The target is an O-spanin from an unclassified Autographiviridae phage, or possibly one domain of it.

Target sequence: MLFPTMLLTSCGIGIPGELLKDCAVPYLKDGPVVNQDIIDLAIEREFALKSCNVDKKALREFVKKHPKLREK

The binder is a 124-residue nanobody, numbered sequentially along its chain and not by an antibody scheme.

Starting sequence: QVQLQESGGGLVQAGGSLKLSCTASGLTSSIRTMGWFRQIARKKREFVASIRVIYGLTNYLDSVKGRFIISRDDAKNTLYLQMNSLKPEDTAVYYCAAMAYDSATLDGGYSTYWGQGTQVTVSS

Predicted structure:
């Protein structure tokens, strides 16, 4: 069986490193907090999540194109 | 630090088109994602579209898919929103947003920067 050997020789498969970075997490600034700061943070966290989820979508497409990486 | 300036808003008839621009300056190489939000009167600011700088991956609010096209000119550091088939419910102040690395932050180095907004009014 040459399958393990072929896996070793498939070294050209690189996961895009930028897609593997942690999601951005904005936080409240130090000091007094007013309600608008909390509303702004919620919007900024939505933006960060959408940016991170688009990276996960790209990773799912990458996995589909590389059958040996498929979850199932 | 990133500074953003929007332009291109105005009054347009329903079914018409507008193209918004947003020019970024400052530490623009640190920008990870740019996007557009809008604020309809008396409602919270809502996400419209975003583009991932490095790979050009896009995301859209469902109600604007197929009508709005986000794009970016890397050489000019300018974000665009082409708005077609405009409806009265698209009337809002549109804000440019950029999510960028800020090496001075403690918790992962990201900050969100906003423009001042540009008014889009769609008459019926």
């Amino acid at each position: 069986m040459l399958f393990p050997t072929m896996l070793l020789t498939s070294c050209g498969i690189g996961i895009p490193g930028e897609l593997l970075k942690d999601c951005a997490v904005p936080y409240l600034k130090d000091g007094p907090v007013v309600n608008q700061d909390i509303i702004d943070l919620a919007i900024e966290r939505e933006f960060a999540l959408k940016s991170c989820n688009v990276d996960k979508k790209a990773l799912r497409e990458f996995v589909k194109k590389h059958p040996k990486l498929r979850e199932k | 630090q990133v500074q953003l300036q929007e332009s291109g808003g105005g009054l347009v008839q329903a079914g018409g088109s507008l193209k918004l621009s947003c020019t970024a300056s400052g530490l623009t190489s640190s920008i990870r994602t740019m996007g557009w939000f809008r604020q309809i009167a008396r409602k919270k600011r809502e996400f419209v579209a975003s583009i991932r700088v490095i790979y050009g991956l896009t995301n859209y609010l469902d109600s604007v898919k197929g009508r709005f096209i986000i794009s970016r000119d890397d050489a000019k550091n300018t974000l665009y929103l082409q708005m077609n088939s405009l409806k009265p419910e698209d009337t809002a102040v549109y804000y440019c947003a950029a999510m960028a690395y800020d090496s001075a932050t403690l918790d992962g180095g990201y900050s969100t920067y906003w423009g001042q907004g540009t008014q889009v009014t769609v008459s019926s």

The site spans a helical face of the target from Ile43 to Ala58 and a mostly looped stretch from Pro16 to Asp30. Binder Thr33, Phe37, Ala97, Met99 and Thr112 initially gather around target Phe47, while CDR2 lies against target Glu18 and Asp55. All structures and binding outcomes here are predictions, with no affinity measurements behind them.

The first candidate changes binder arginine 52 to lysine, alanine 97 to valine and threonine 112 to arginine, and it ranks worse than the start. In CDR2, Arg52 forms salt bridges with target Glu18 and Asp55, whereas lysine keeps only the second and hydrogen-bonds to target Ser51. Val97 still meets target Phe47, but Arg112 leaves that ring and pairs with target Glu44. The swaps' separate effects are unresolved.

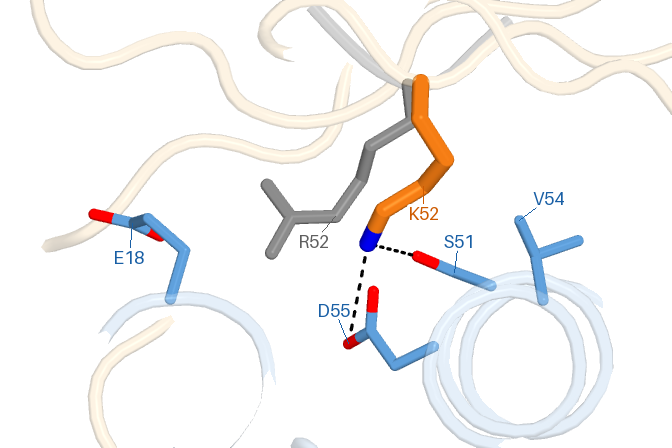
Arginine 52 to lysine near target Glu18, Ser51 and Asp55, with the old side chain gray, the new one orange and target residues blue. Each close-up shows one of several predicted models, with close polar atoms joined by dashes; some don't hold up in repeat predictions, and the text doesn't count them.

Swapping arginine 52 to phenylalanine, isoleucine 54 to methionine and leucine 57 to proline sends computed binding sharply down. No reliable complex emerges. Phenylalanine cannot form salt bridges, and proline may distort CDR2 where leucine rested on target Val54 and Ala58.

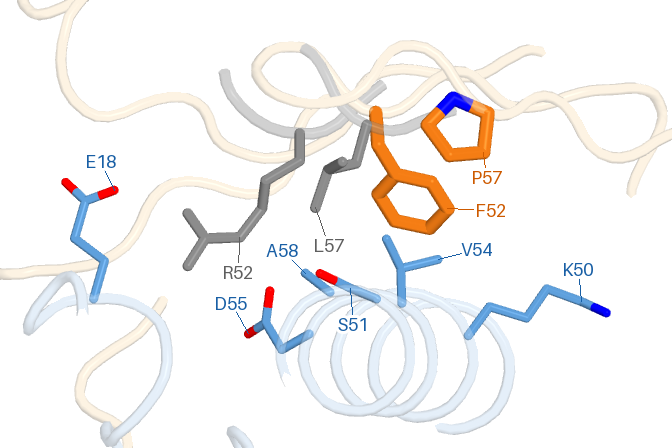
Arginine 52 to phenylalanine and leucine 57 to proline, near target Glu18, Val54, Asp55 and Ala58.

With alanine 97 to isoleucine and methionine 99 to leucine, the next candidate ranks better. Both CDR3 positions keep their partners: target Phe47 for Ile97, and target Ala24, Phe47 and Ala48 for Leu99. The binder's Ser50 and its own Phe47 now also touch the target's Phe47, and binder Trp114 hydrogen-bonds to target Glu44. Branched aliphatic side chains may fit the ring more snugly. This becomes the incumbent.

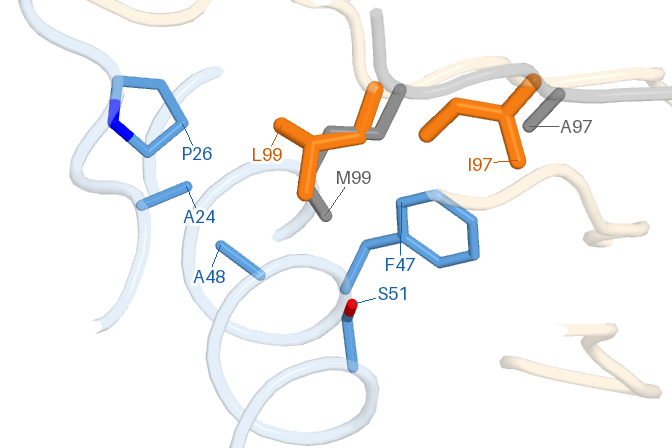
Alanine 97 to isoleucine and methionine 99 to leucine, beside target Ala24, Phe47 and Ala48.

Serine 50 to lysine, leucine 57 to isoleucine and leucine 99 to arginine are together predicted to impair binding severely. The placement is too uncertain for contacts to be read. Two long, charged side chains replace residues that lay against target Phe47, and burying them would probably be costly.

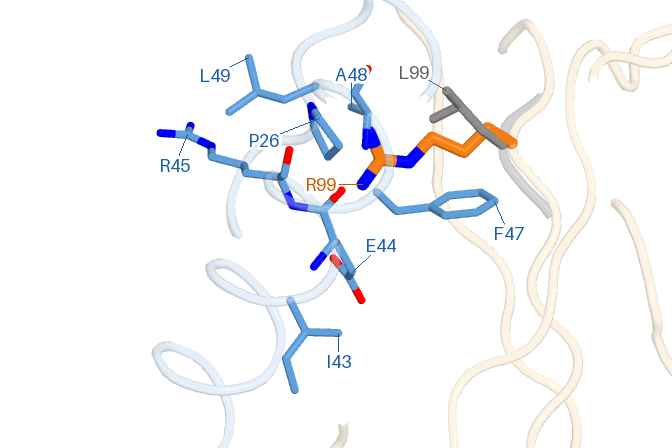
Leucine 99 to arginine, overlaid on the incumbent's pose near target Pro26, Phe47 and Ala48.

Pairing arginine 52 to lysine with threonine 112 to valine is predicted to be neutral, so the incumbent stays. Lys52 again holds target Asp55 and gives up Glu18, while Val112 adds contact with target Pro26. Either lysine is tolerated or valine offsets its cost.

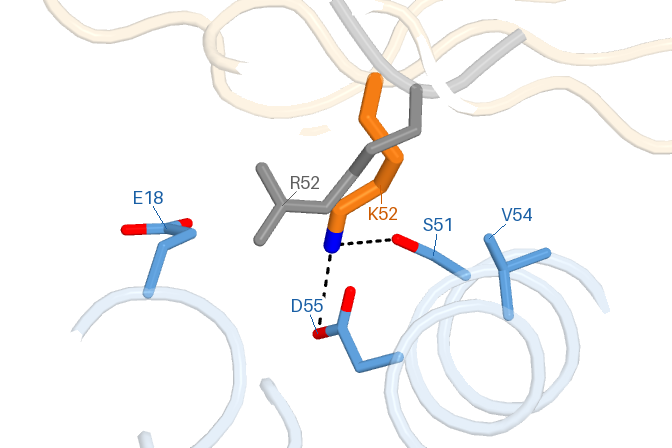
Arginine 52 to lysine among target Glu18, Ser51, Val54 and Asp55.

A candidate with isoleucine 54 to histidine and tyrosine 55 to lysine underperforms in silico. His54 loses contact with target Glu18. Tyr55 covered target Phe3, Glu18 and Leu19, but lysine only grazes target Pro16. This patch seems to prefer broad nonpolar contact, despite its glutamate.

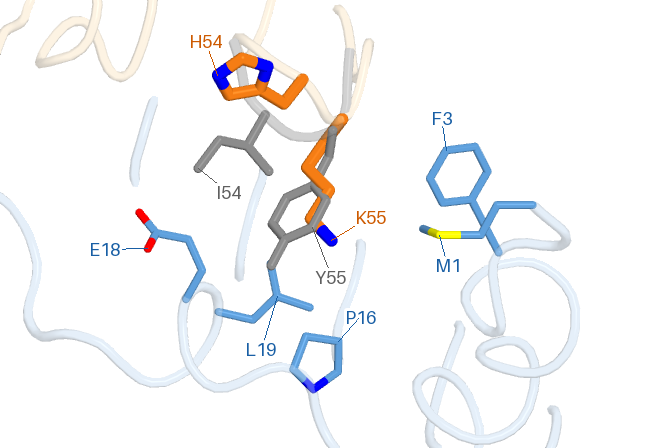
Isoleucine 54 to histidine and tyrosine 55 to lysine, near target Phe3, Pro16, Glu18 and Leu19.

Computed binding goes down with threonine 33 to valine and leucine 99 to alanine. In CDR1, valine lacks the hydroxyl that bonded to target Ser51, and Ala99 is too short to reach target Ala24 and Ala48. The binder shifts, and its Arg52 loses the salt bridge to target Glu18.

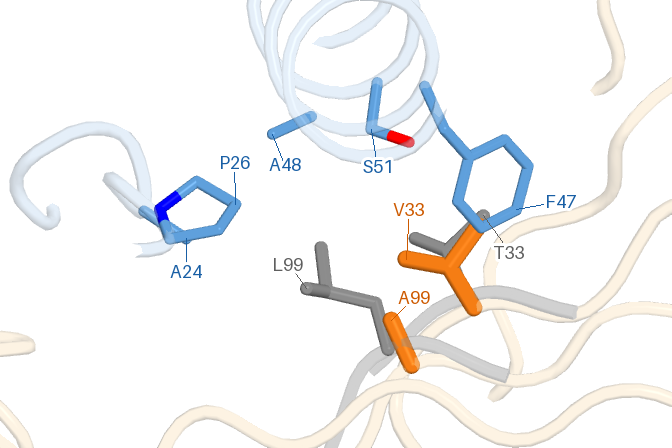
Threonine 33 to valine and leucine 99 to alanine, near target Ala24, Phe47, Ala48 and Ser51.

Next come arginine 32 to histidine, glycine 35 to proline and glycine 56 to serine, which rank far worse. The prediction settles on no dependable arrangement. Histidine may be too short to reach the backbone of target Asp22 as arginine did. The glycines made little or no target contact, but replacing them could strain the nanobody's fold.

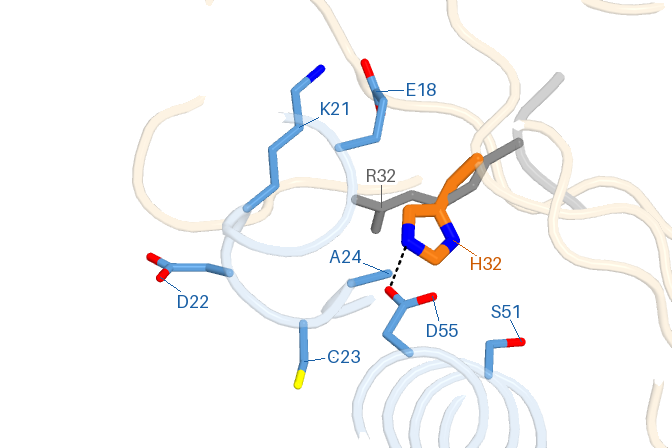
Arginine 32 to histidine near target Asp22 and Asp55.

Changing alanine 104 to arginine, threonine 105 to tyrosine and glycine 109 to arginine is predicted to improve binding. None of these CDR3 positions had a stable partner before. Now Tyr105 lies against target Asp30 and hydrogen-bonds to it, Arg109 rests on target Tyr27, and binder Tyr110 gains a backbone-to-backbone hydrogen bond with target Val25. Arg104 stays unengaged. Longer side chains appear to extend the interface along the target loop, and all three swaps pass into the new incumbent.

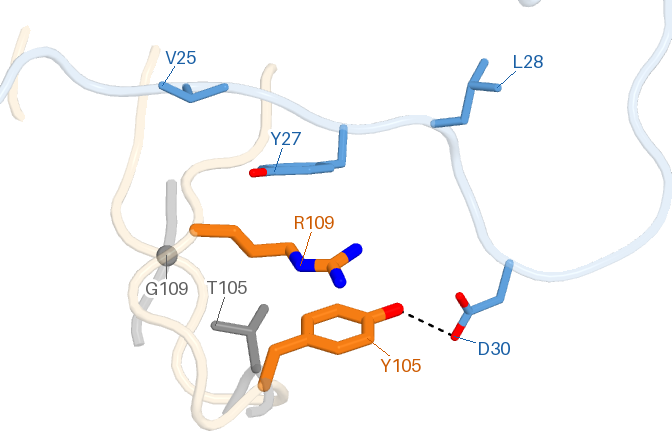
Threonine 105 to tyrosine and glycine 109 to arginine, beside target Val25, Tyr27 and Asp30.

Serine 50 to lysine combined with isoleucine 97 to aspartate is predicted to be strongly deleterious. No trustworthy binding mode is found. Both original residues touched target Phe47, so charge is again a likely poor match for its surroundings.

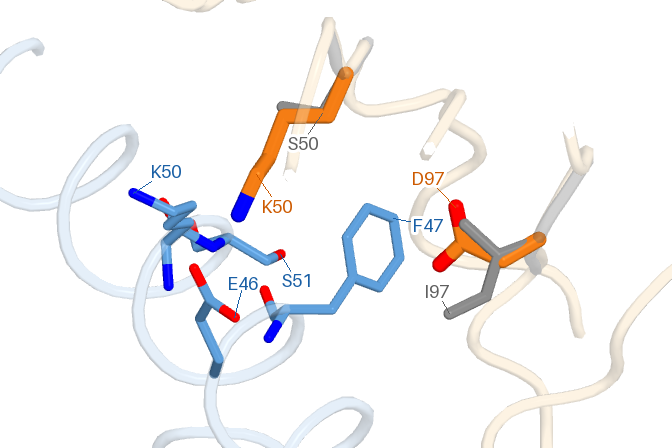
Serine 50 to lysine and isoleucine 97 to aspartate, overlaid on the incumbent's pose near target Phe47 and Lys50.

The candidate carrying serine 103 to proline, serine 111 to valine and threonine 112 to valine ranks level with the incumbent and is set aside. Pro103 remains off the interface, Val111 meets target Lys29, and Val112 adds target Pro26 and a backbone hydrogen bond to Lys29. Why these extra contacts bring no gain is unclear.

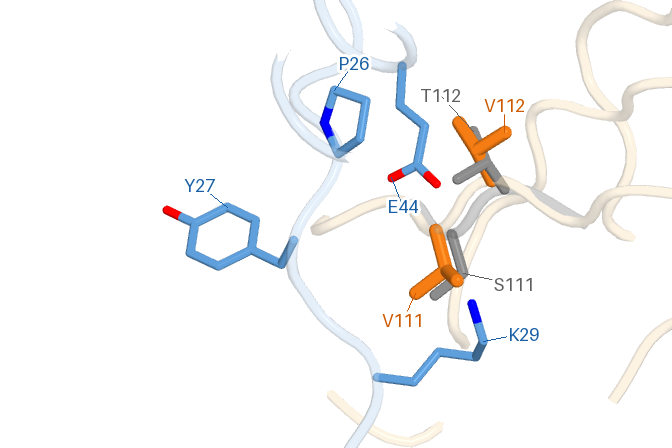
Serine 111 to valine and threonine 112 to valine, near target Pro26, Lys29 and Glu44.

Tyrosine 101 to arginine with threonine 112 to valine leaves computed binding essentially unchanged. Neither side chain at 101 engages the target steadily. Val112 touches target Pro26 and Glu44, while binder Arg32 loses the salt bridge it makes to target Asp55 in the incumbent.

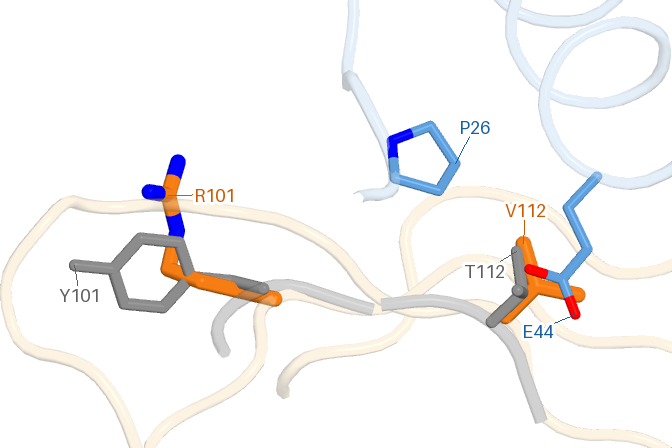
Tyrosine 101 to arginine and threonine 112 to valine, with target Pro26 and Glu44.

Methionine 34 to leucine, isoleucine 97 to valine and threonine 112 to glycine are jointly predicted to be neutral, and the incumbent stands. Position 34 only brushes target Phe47 either way, and Val97 preserves contact with the ring. Gly112 nearly lets go of target Glu44, suggesting that this side chain contributes little.

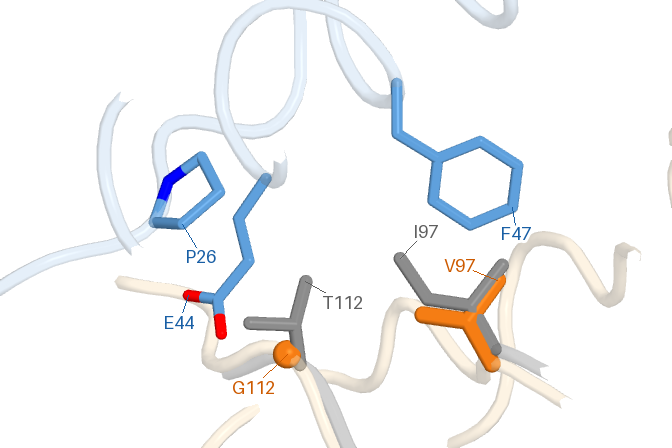
Isoleucine 97 to valine and threonine 112 to glycine, near target Pro26, Glu44 and Phe47.

Computed binding falls steeply with arginine 52 to tryptophan, isoleucine 97 to leucine and tyrosine 105 to asparagine. The complex cannot be placed with confidence. An aromatic residue again displaces the positive charge between target Glu18 and Asp55, a plausible cause, though altered fit at target Phe47 and Asp30 may contribute.

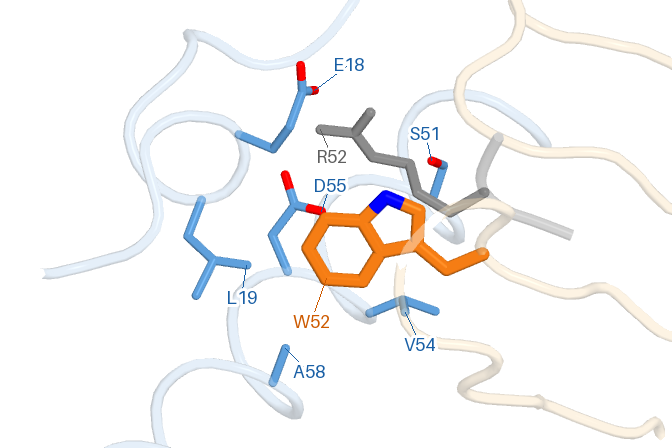
Arginine 52 to tryptophan near target Glu18, Val54 and Asp55.

Isoleucine 54 to leucine plus leucine 99 to phenylalanine underperforms by a wide margin in silico. Leu54 still touches target Glu18, and Phe99 even adds target Val25 and Pro26. However, binder Arg32, Arg52 and Tyr105 lose their hydrogen bonds to target Asp22, Glu18 and Asp30, respectively. The bulkier ring may wedge the surfaces apart.

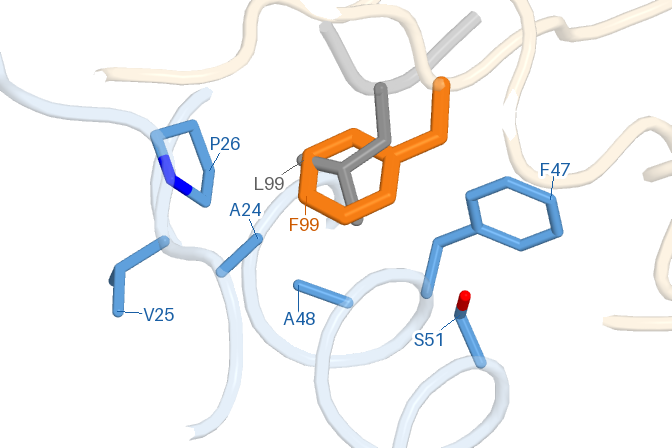
Leucine 99 to phenylalanine among target Ala24, Val25, Pro26, Phe47 and Ala48.

Taking tyrosine 55 to lysine and isoleucine 97 to asparagine is predicted to impair binding. Lys55 keeps target Pro16 but loses Glu18 and Leu19, and binder Arg52 no longer bonds to the Glu18 backbone. Asn97 still touches target Phe47, though a polar amide probably suits it less well.

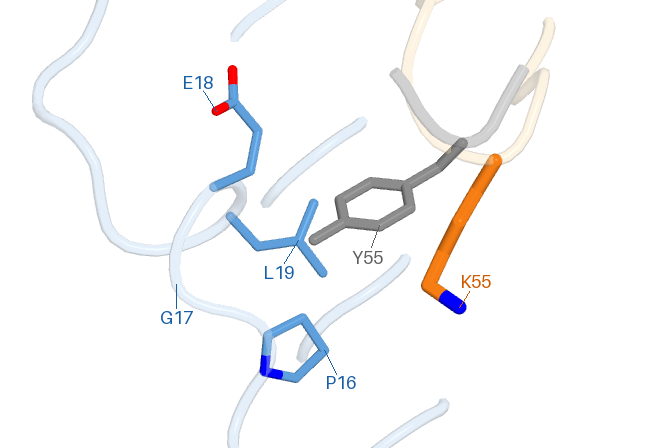
Tyrosine 55 to lysine beside target Pro16, Glu18 and Leu19.

The combination of arginine 32 to tyrosine and leucine 99 to arginine ranks much worse. Tyr32 forfeits the links to target Asp22 and Asp55. Arg99 trades target Ala24 for Pro26 and brings charge to a nonpolar patch. Hydrogen bonds from binder Arg52, Tyr105 and Tyr110 also disappear, suggesting a widely disturbed fit.

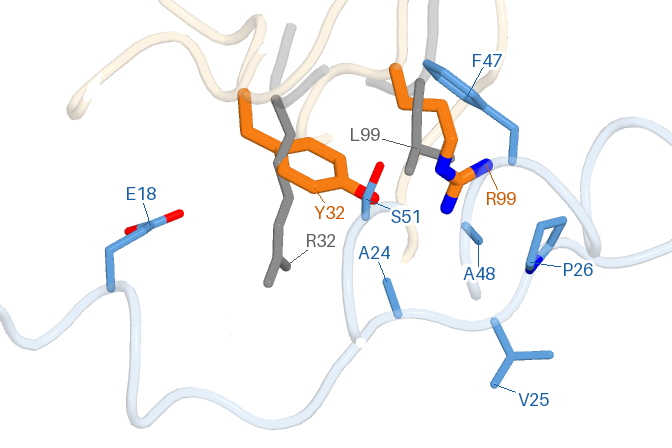
Arginine 32 to tyrosine and leucine 99 to arginine, near target Ala24, Pro26, Phe47 and Asp55.

The best design overall is the incumbent carrying Ile97, Leu99, Arg104, Tyr105 and Arg109. It ranks far better than the start, although its predicted interface is only moderately confident.

Final sequence: QVQLQESGGGLVQAGGSLKLSCTASGLTSSIRTMGWFRQIARKKREFVASIRVIYGLTNYLDSVKGRFIISRDDAKNTLYLQMNSLKPEDTAVYYCIALAYDSRYLDGRYSTYWGQGTQVTVSS

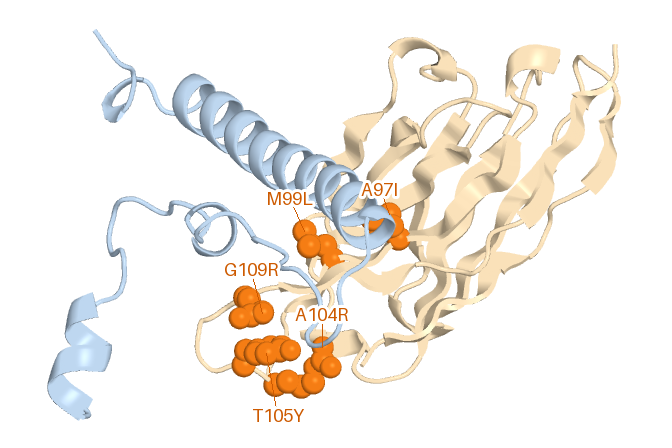
The final complex, with the target pale blue, the binder pale orange and side chains that differ from the start as orange spheres.

The predictions favor a close, uncharged fit around target Phe47, with isoleucine or valine at binder position 97, leucine at 99, and Thr33 alongside bonding to target Ser51. They favor positive charge facing target Glu18, Asp22 and Asp55, supplied by binder Arg32 and Arg52, with lysine a possible substitute at 52. Binder Ile54 and Tyr55 cover the patch around target Glu18, while Tyr105 and Arg109 extend the interface to target Asp30 and Tyr27. Binder positions 101, 103, 111 and 112 look more permissive.

Because the swaps come in groups, the cautions are inferences too. The predictions disfavor charge at binder positions 50, 97 and 99, a very small or aromatic residue at 99, aromatic replacements for Arg32 or Arg52, lysine at 55, and proline at 35 or 57.